A helical patch on a protein poses a mixed chemical problem. Its tyrosine rings and leucines favor nonpolar cover, yet the arginines, glutamines and exposed backbone among them need polar partners or continued access to water. The patch considered here belonged to a heavy metal-responsive transcriptional regulator from Acidiferrobacter, and the binder was a 65-residue helical miniprotein.

Target sequence: MVTIGVLAKRAGMGAGALRYYETLGLIQPAGRSRGGYRMYRDEDLRRLRFIRRAQELGFSLDEVAALLRLSERRGARAADVRRLTREKLRDIDRRIHDLERMKQGLERLSGRCRGEGPATECPILAALNAAEVDGVTP

Starting binder: SSLREEFEREARRLLAKAEFYGKNPYFKTFFEASQELADDLEKMRKKFGDEEAVKKLAKAVFAFM

Modelled complex:
């Protein structure tokens, strides 16, 4: 068993974050040291790494809690995992679409500019200052 | 203003930040946002000393994560 500081370092997290994960019920101490420090098991490290990996893929803490229950519960169904994953993929597709729209807008503006002369004559800045913004309300 | 009013003002700011991160995950991952928000909560705990109030605030903050 290890202290919260050792656990946090091994998980690549701040010790403060682990305190709040404990408050949320995502981890629980297994006991206390003779000095009164919270003590954690090696399985808590695996759990924290799972939480970190899921959050890095875009799962919220509520979704991570659902995935943890599915990973740790007998009789959990692959269909429930797939449903959560497919919902996340749809969220990601919406983000990609929004970024593609932003990129296309910048490509159109960039195509107007040769990169020469003073900034006061720049077609990109003129469009952003614009009475001339194509179809976008200010 | 009282210490309670200052706490509530900072709590509202932190909740607004958490809501923004939860609705705009392309700025930060939920992992990065959670670590930042935890650091902010630790600063509040040290400044105001009310562990139960900060614990309740943390539950509300992390509901957006």
């Amino acid at each position: 068993m290890v202290t919260i500081g050792v656990l946090a370092k091994r998980a690549g997290m701040g010790a403060g974050a682990l305190r709040y994960y404990e408050t949320l019920g995502l981890i629980q101490p297994a006991g206390r040291s003779r000095g009164g420090y919270r003590m954690y098991r090696d399985e808590d490290l695996r759990r924290l790494r799972f939480i970190r990996r899921a959050q890095e893929l875009g799962f919220s803490l509520d979704e991570v809690a659902a995935l943890l229950r599915l990973s740790e519960r007998r009789g959990a169904r692959a269909a429930d995992v797939r449903r959560l994953t497919r919902e996340k993929l749809r969220d990601i597709d919406r983000r990609i679409h929004d970024l593609e729209r932003m990129k296309q807008g910048l490509e159109r503006l960039s195509g107007r500019c040769r990169g020469e002369g003073p900034a006061t004559e720049c077609p990109i800045l003129a469009a952003l200052n614009a009475a001339e913004v194509d179809g976008v309300t200010p | 203003s009282s210490l309670r009013e200052e706490f509530e003002r900072e709590a509202r700011r932190l909740l607004a930040k958490a809501e923004f991160y939860g609705k705009n995950p392309y700025f930060k991952t939920f992992f990065e946002a959670s670590q930042e928000l935890a650091d902010d909560l630790e600063k509040m705990r040290k400044k105001f000393g009310d562990e139960e109030a900060v614990k309740k605030l943390a539950k509300a903050v992390f509901a957006f994560m």

All structures and binding effects described here, however believable, were computed and not measured.

In the starting model, the binder's second and third helices formed most of the interface. Binder residues Ala38, Leu41, Glu42, Val54, Ala58 and Phe62 surrounded the target's Tyr20, while the binder's Phe30 and Phe31 lay on either side of the target's Gln55. A script chose the mutations, always in the binder. Each mutant was built from, and compared with, the working design, meaning the most favorable sequence up to that point.

The first mutant combined Phe30→Leu, Ala38→Arg and Arg45→Gln, and was predicted to bind much more weakly. No reliable complex could be modelled, so only the old contacts offered clues. Phe30 had covered the target's Gln55 and its loop from Gly58 to Ser60, and Arg45 had stood near the target's like-charged Arg19. Ala38 had fitted against the target's Ala17 and Tyr20, where a long, charged arginine may have lacked room.

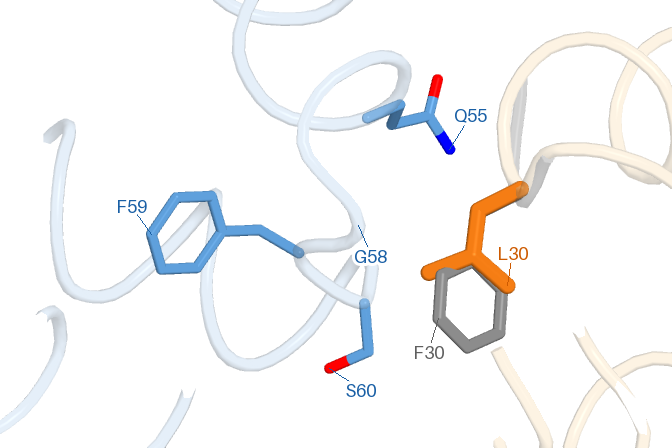
Phe30→Leu, laid onto the earlier pose beside the target's Gln55, Gly58, Phe59 and Ser60, with the old side chain gray, the new one orange and target residues blue. These views use one predicted model apiece and draw its polar contacts as dashes; the text follows the consensus of the predictions, so the two can differ.

Tyr26→Phe, Gln35→Lys, Phe62→Tyr and Met65→Gln together were predicted to be very damaging, again leaving the placement uncertain. Tyr26 had only grazed the target's Arg95, but Gln35 had hydrogen-bonded to the backbone of its Gly14. Phe62 and Met65 had both rested on the target's Leu61, so making them more polar may have weakened a hydrophobic contact.

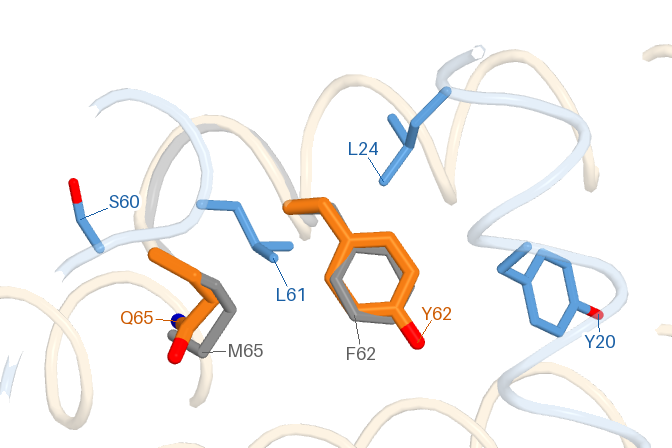
Phe62→Tyr and Met65→Gln, laid onto the earlier pose near the target's Tyr20, Leu24 and Leu61.

Pairing Phe31→Leu with Phe62→Asp was expected to hurt badly, and gave no dependable binding geometry. Phe31 had spanned the target's Met13, Arg52, Gln55 and Glu56, a reach that leucine might not match. Aspartate would have brought a charge to the target's Tyr20, Leu24 and Leu61, and removing water from a carboxylate is costly.

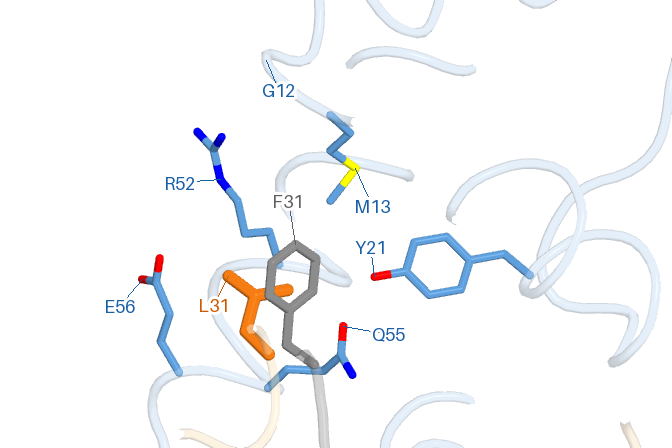
Phe31→Leu near the target's Met13, Arg52, Gln55 and Glu56.

With Phe31→Asn, Lys55→Ile and Phe62→Ser, the binder was predicted to bind far more weakly. It could not be placed with confidence. The same two rings had gone, this time for small polar groups, along with a lysine that had leaned on the target's Thr23. The individual costs could not be separated.

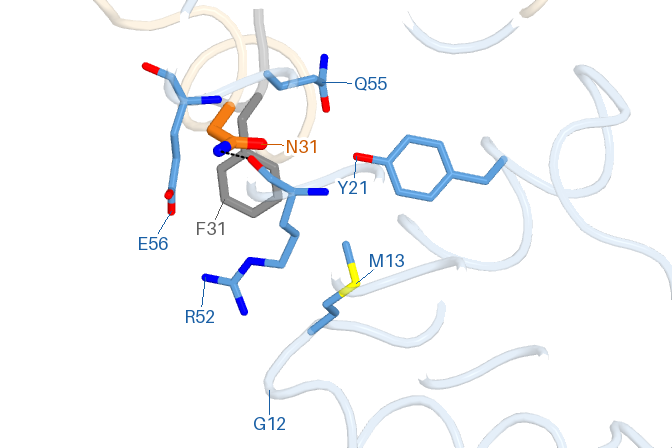
Phe31→Asn with the target's Met13, Arg52, Gln55 and Glu56.

Gln35→Phe, Val54→Leu and Lys59→Tyr were predicted to be very harmful as a set, and produced no trustworthy complex. Phenylalanine could not have replaced the hydrogen bond from Gln35 to the target's Gly14. The other mutations added bulk beside the target's Tyr20 and Thr23, so crowding was also possible.

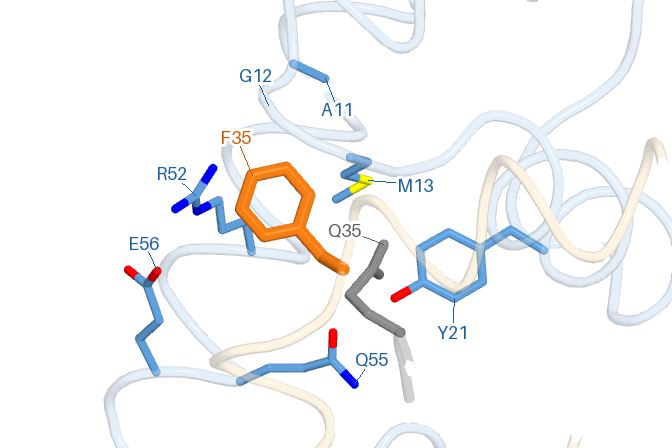
Gln35→Phe, laid onto the earlier pose near the target's Met13, Tyr21 and Gln55.

The mutant bearing Phe30→Arg and Arg45→Leu was predicted to bind more tightly. Arg30 kept the old contacts with the target's Gln55, Gly58 and Ser60, lost that with Phe59, and added a hydrogen bond to the Gly58 backbone, although it approached the target's positive Lys88. Arginine suits such loops because it offers both a hydrocarbon stem and hydrogen-bond donors. Leu45 made no lasting contact, but removed a positive charge from beside the target's Arg19. Either effect could have contributed, and both mutations entered the working design.

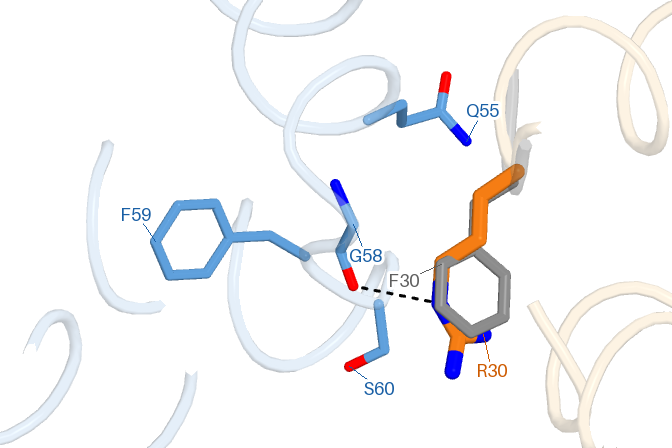
Phe30→Arg beside the target's Gln55, Gly58, Phe59 and Ser60.

Phe31→Val with Ser34→Thr was expected to hurt severely, and the model settled on no reliable arrangement. Valine offered much less surface than the ring that had lain on the target's Met13 and Arg52, and threonine altered a hydrogen-bond partner of the target's Gln55. Both new residues also branch at the beta carbon, which helices tend to disfavor.

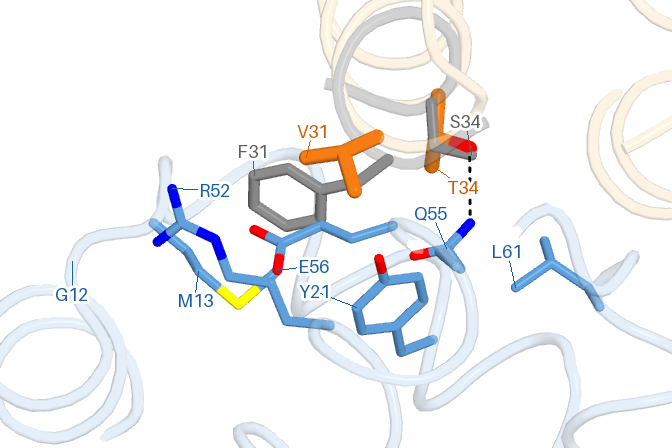
Phe31→Val and Ser34→Thr near the target's Met13, Tyr21, Arg52 and Gln55.

For Gln35→His, Ala58→Pro and Met65→Asn, the prediction was much weaker binding, without a credible complex. Proline lacks the amide hydrogen needed within a helix, and may have distorted the third helix where Ala58 met the target's Tyr20. The existing contacts with the target's Gly14 and Leu61 were also put at risk.

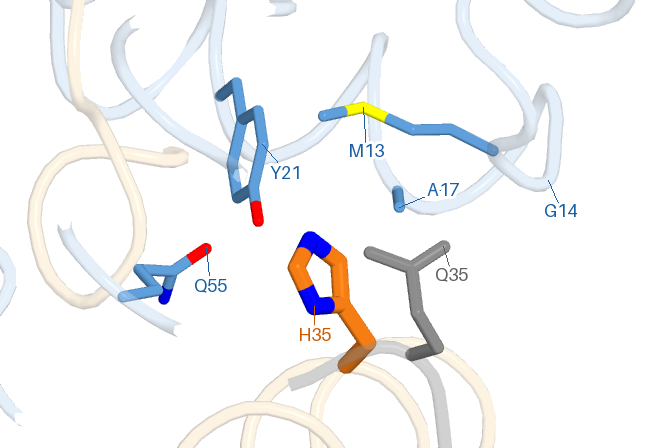
Gln35→His, laid onto the earlier pose near the target's Met13, Gly14 and Tyr21.

Glu51→Thr, Ala58→Leu and Met65→Ile were together predicted to be harmful. Thr51 lost a faint contact with the target's Arg19, and Ile65 kept the backbone hydrogen bond to its Leu61 but not the packing. Leu58 reached beyond the target's Tyr20 to Thr23 and Leu24, and the binder's Arg30 gained the target's Phe59. However, the binder's Lys55 and Lys59 left the target's Thr23, and its Glu42 no longer lay against Tyr20. The larger leucine may have wedged the surfaces apart.

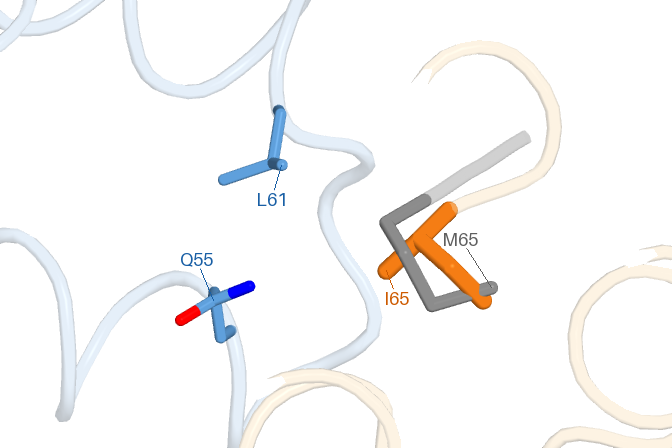
Met65→Ile with the target's Gln55 and Leu61.

A mutant with Arg30→Lys, Lys55→Val and Phe62→Tyr was predicted to bind more weakly. Lys30 covered the target's loop, including Phe59, but made no hydrogen bond to Gly58, and the short Val55 scarcely reached the target's Thr23. Tyr62 retained the ring's contacts and added the target's Tyr21, which evidently did not offset the other changes.

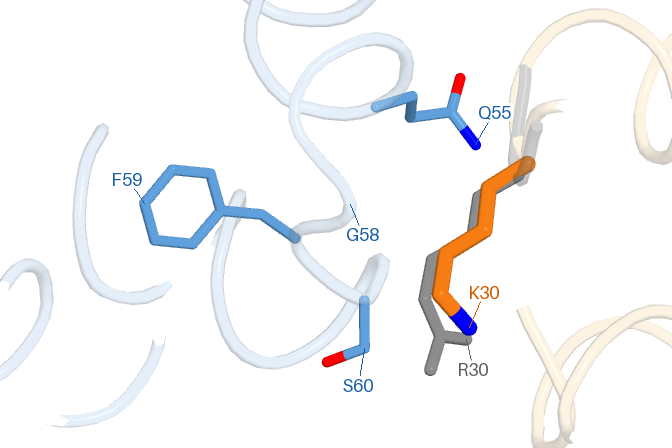
Arg30→Lys beside the target's Gln55, Gly58, Phe59 and Ser60.

Arg12→Glu, Arg30→His, Phe31→Tyr and Lys55→Glu were expected to hurt greatly in combination. His30 hydrogen-bonded to the backbone of the target's Phe59 but abandoned Gln55 and Gly58. Tyr31 kept its packing and gained hydrogen bonds to the target's Arg52 and Gly12 backbone. Glu55 still touched the target's Thr23, and position 12 of the binder remained outside the interface. These contacts did not readily explain so large a loss, a reminder that extra hydrogen bonds need not improve a design.

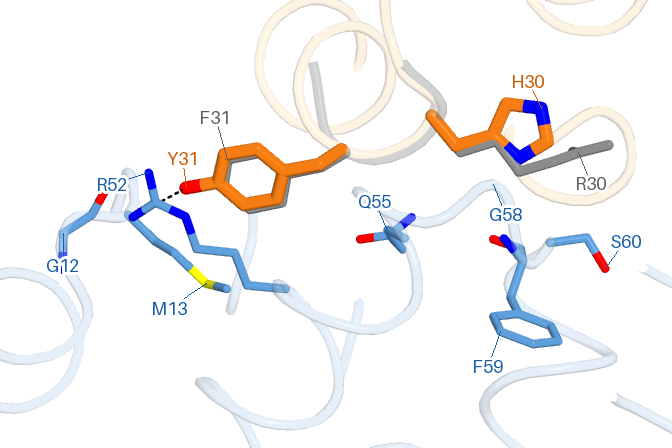
Phe31→Tyr and Arg30→His with the target's Gly12, Arg52, Gly58 and Phe59.

Pro25→Glu and Gln35→Ser were jointly predicted to be highly damaging, and the binder's position became uncertain. Pro25 had touched the target's Arg95 and may also have stiffened its own loop. Serine was probably too short to reproduce the contacts of Gln35 with the target's Met13 and Gly14.

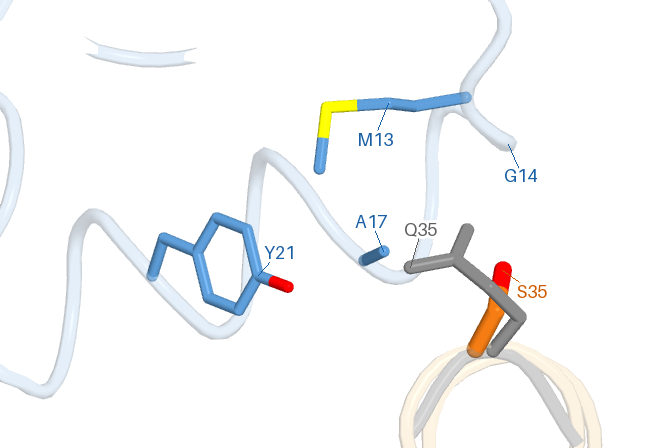
Gln35→Ser near the target's Met13, Gly14, Ala17 and Tyr21.

Phe27→Glu plus Asp40→Glu was predicted to be harmless, leaving the design about level. Neither position engaged the target consistently before or afterwards, which probably explained the indifference. The mutations were not kept.

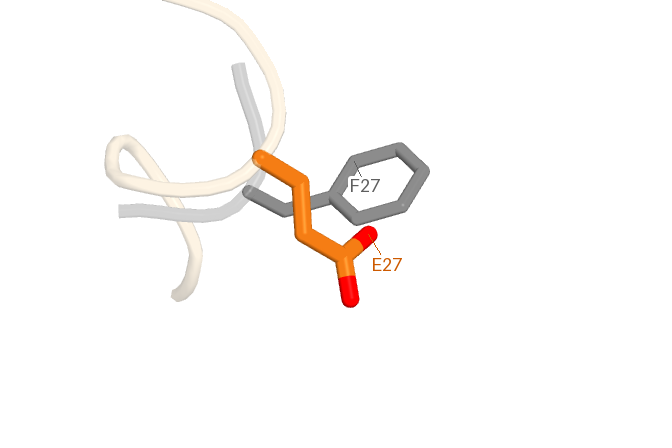
Phe27→Glu, with no target residue close enough to be drawn.

Glu42→Asp, Lys55→Arg and Phe62→Ser were predicted to be tolerated, with little net change. Asp42 exchanged contacts with the target's Gly16 and Tyr20 for a salt bridge to Arg19, and Arg55 stayed on the target's Thr23. Ser62 touched only the target's Leu24, giving up Tyr20 and Leu61. The salt bridge may have compensated, but in this setting the ring at position 62 was dispensable. The working design stayed unchanged.

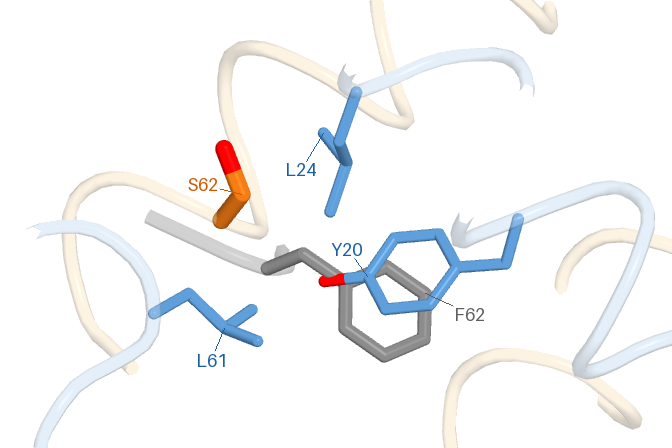
Phe62→Ser with the target's Tyr20, Leu24 and Leu61.

Much weaker binding was predicted for Gln35→Asp with Glu42→Ser, and no convincing complex emerged. Both side chains were shortened. Aspartate cannot donate a hydrogen bond as glutamine can, which may have mattered beside the target's Gly14, while serine was unlikely to reach the target's Tyr20 as Glu42 had.

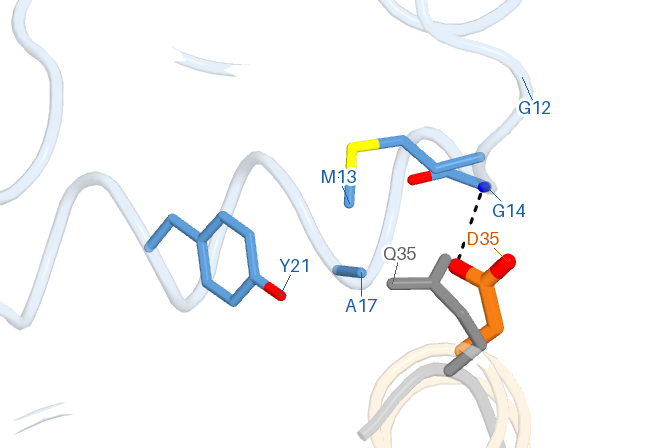
Gln35→Asp near the target's Met13, Gly14, Ala17 and Tyr21.

The combination of Ser34→Val, Glu42→Ser, Leu45→Asp and Lys55→Arg was expected to hurt. Val34 traded the hydrogen bond to the target's Gln55 for contact with Tyr21, and Ser42 lost the target's Tyr20 and merely brushed Gly16. Neither Asp45 nor Arg55 held on to the target, and the binder's Phe62 slipped off the target's Leu24. The losses suggested a general loosening around the target's Tyr20.

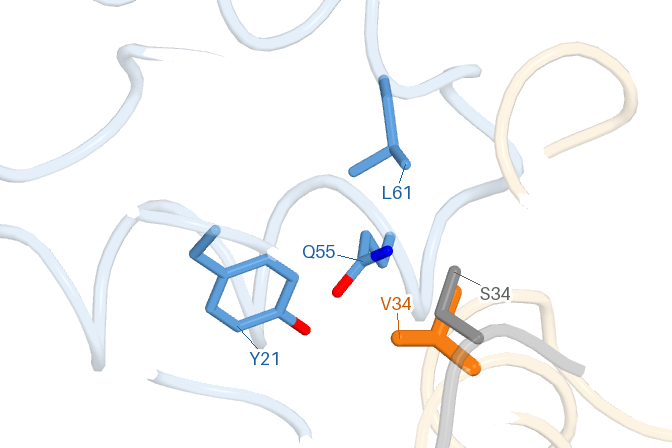
Ser34→Val with the target's Tyr21, Gln55 and Leu61.

Gly22→Ala, Phe27→Lys and Ser34→Phe were predicted to be advantageous together. Where serine had hydrogen-bonded to the target's Gln55, Phe34 nestled among its Ala17, Tyr20, Tyr21, Leu24 and Leu61, and the binder's Arg30 regained the target's Phe59. Ala22 only grazed the target's Arg95, and Lys27 stayed clear. Filling a hydrophobic hollow with a ring was the likeliest source of the gain, although alanine may also have steadied the first helix. All three mutations were carried forward.

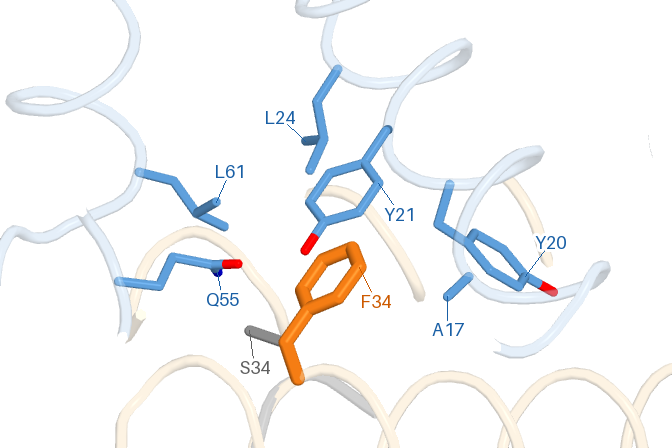
Ser34→Phe among the target's Ala17, Tyr20, Tyr21, Leu24 and Leu61.

With Lys28→Arg, Phe31→Trp, Asp40→Glu and Met65→Leu, the binder was predicted to bind more tightly. Phe31 had by then been touching the target's Met13 and Arg52, whereas Trp31 lay against Arg52 and Gln55, whose flat polar groups can suit a broad ring. The binder's Gln35 left the target's Met13 and Gly14 and hydrogen-bonded to Tyr21 instead. Leu65 preserved both the packing and the backbone hydrogen bond at the target's Leu61, while Arg28 and Glu40 made no sustained contact. No mutation could be credited alone, and this mutant became the working design.

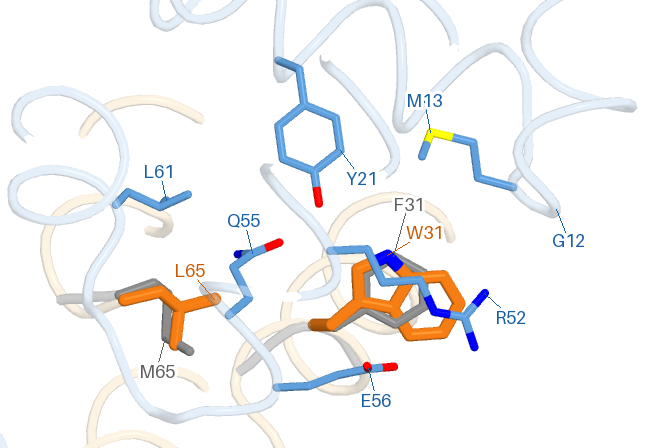
Phe31→Trp and Met65→Leu with the target's Tyr21, Arg52, Gln55 and Leu61.

Ala22→Arg, Ala38→Val and Leu65→Gly were predicted to be severely damaging, leaving no well-defined complex. Valine may have crowded the target's Ala17 and Tyr20, as suspected earlier for arginine at that position. Glycine removed the side chain resting on the target's Leu61, and Arg22 could have been repelled by the target's Arg95.

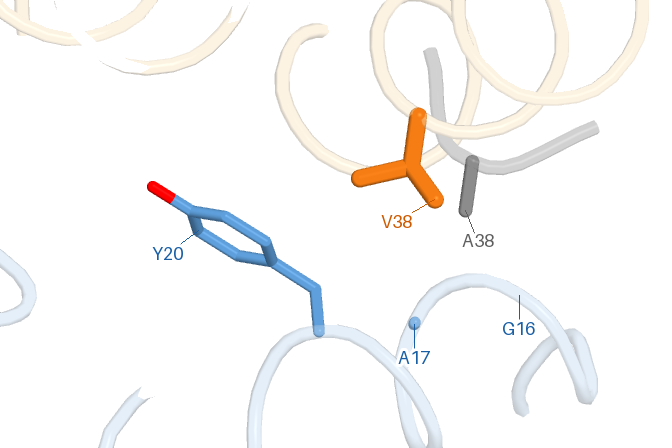
Ala38→Val with the target's Gly16, Ala17 and Tyr20.

The best design overall was therefore the mutant that introduced Trp31. It carried Gly22→Ala, Phe27→Lys, Lys28→Arg, Phe30→Arg, Phe31→Trp, Ser34→Phe, Asp40→Glu, Arg45→Leu and Met65→Leu, had a confidently modelled interface, and was predicted to bind far more tightly than the starting design.

Final binder: SSLREEFEREARRLLAKAEFYAKNPYKRTRWEAFQELADELEKMLKKFGDEEAVKKLAKAVFAFL

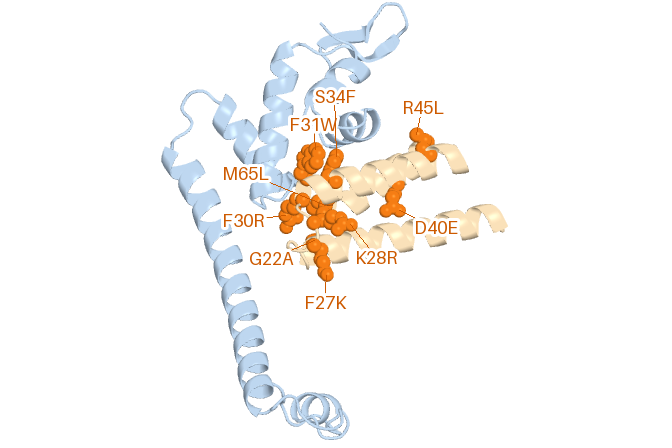
The whole final complex, with the target pale blue, the binder pale orange and the side chains that differ from the start as orange spheres.

Because mutations always came in groups, the preferences at single positions remained inferences. The predictions favored a binder with phenylalanine at position 34, filling the hollow lined by the target's Tyr20, Tyr21, Leu24 and Leu61, and tryptophan at 31, against the target's Arg52 and Gln55. They favored arginine at 30 for the target's Gly58 backbone, despite nearby positive charges, and glutamine at 35 as a hydrogen-bond partner. Around the target's Arg19 and Tyr20, they favored an acidic side chain at 42, an uncharged one at 45, and small alanines at 38 and 58. Lysines at 55 and 59 served the target's Thr23, and leucine or methionine at 65 covered its Leu61. Phenylalanine at 62 suited the same nonpolar patch, but was replaceable in one setting.

The changes to avoid, on these predictions, were a smaller side chain at 31, replacement of Gln35, added bulk at 38 or 58, serine at 42, proline within the third helix, and polar residues or glycine at 65.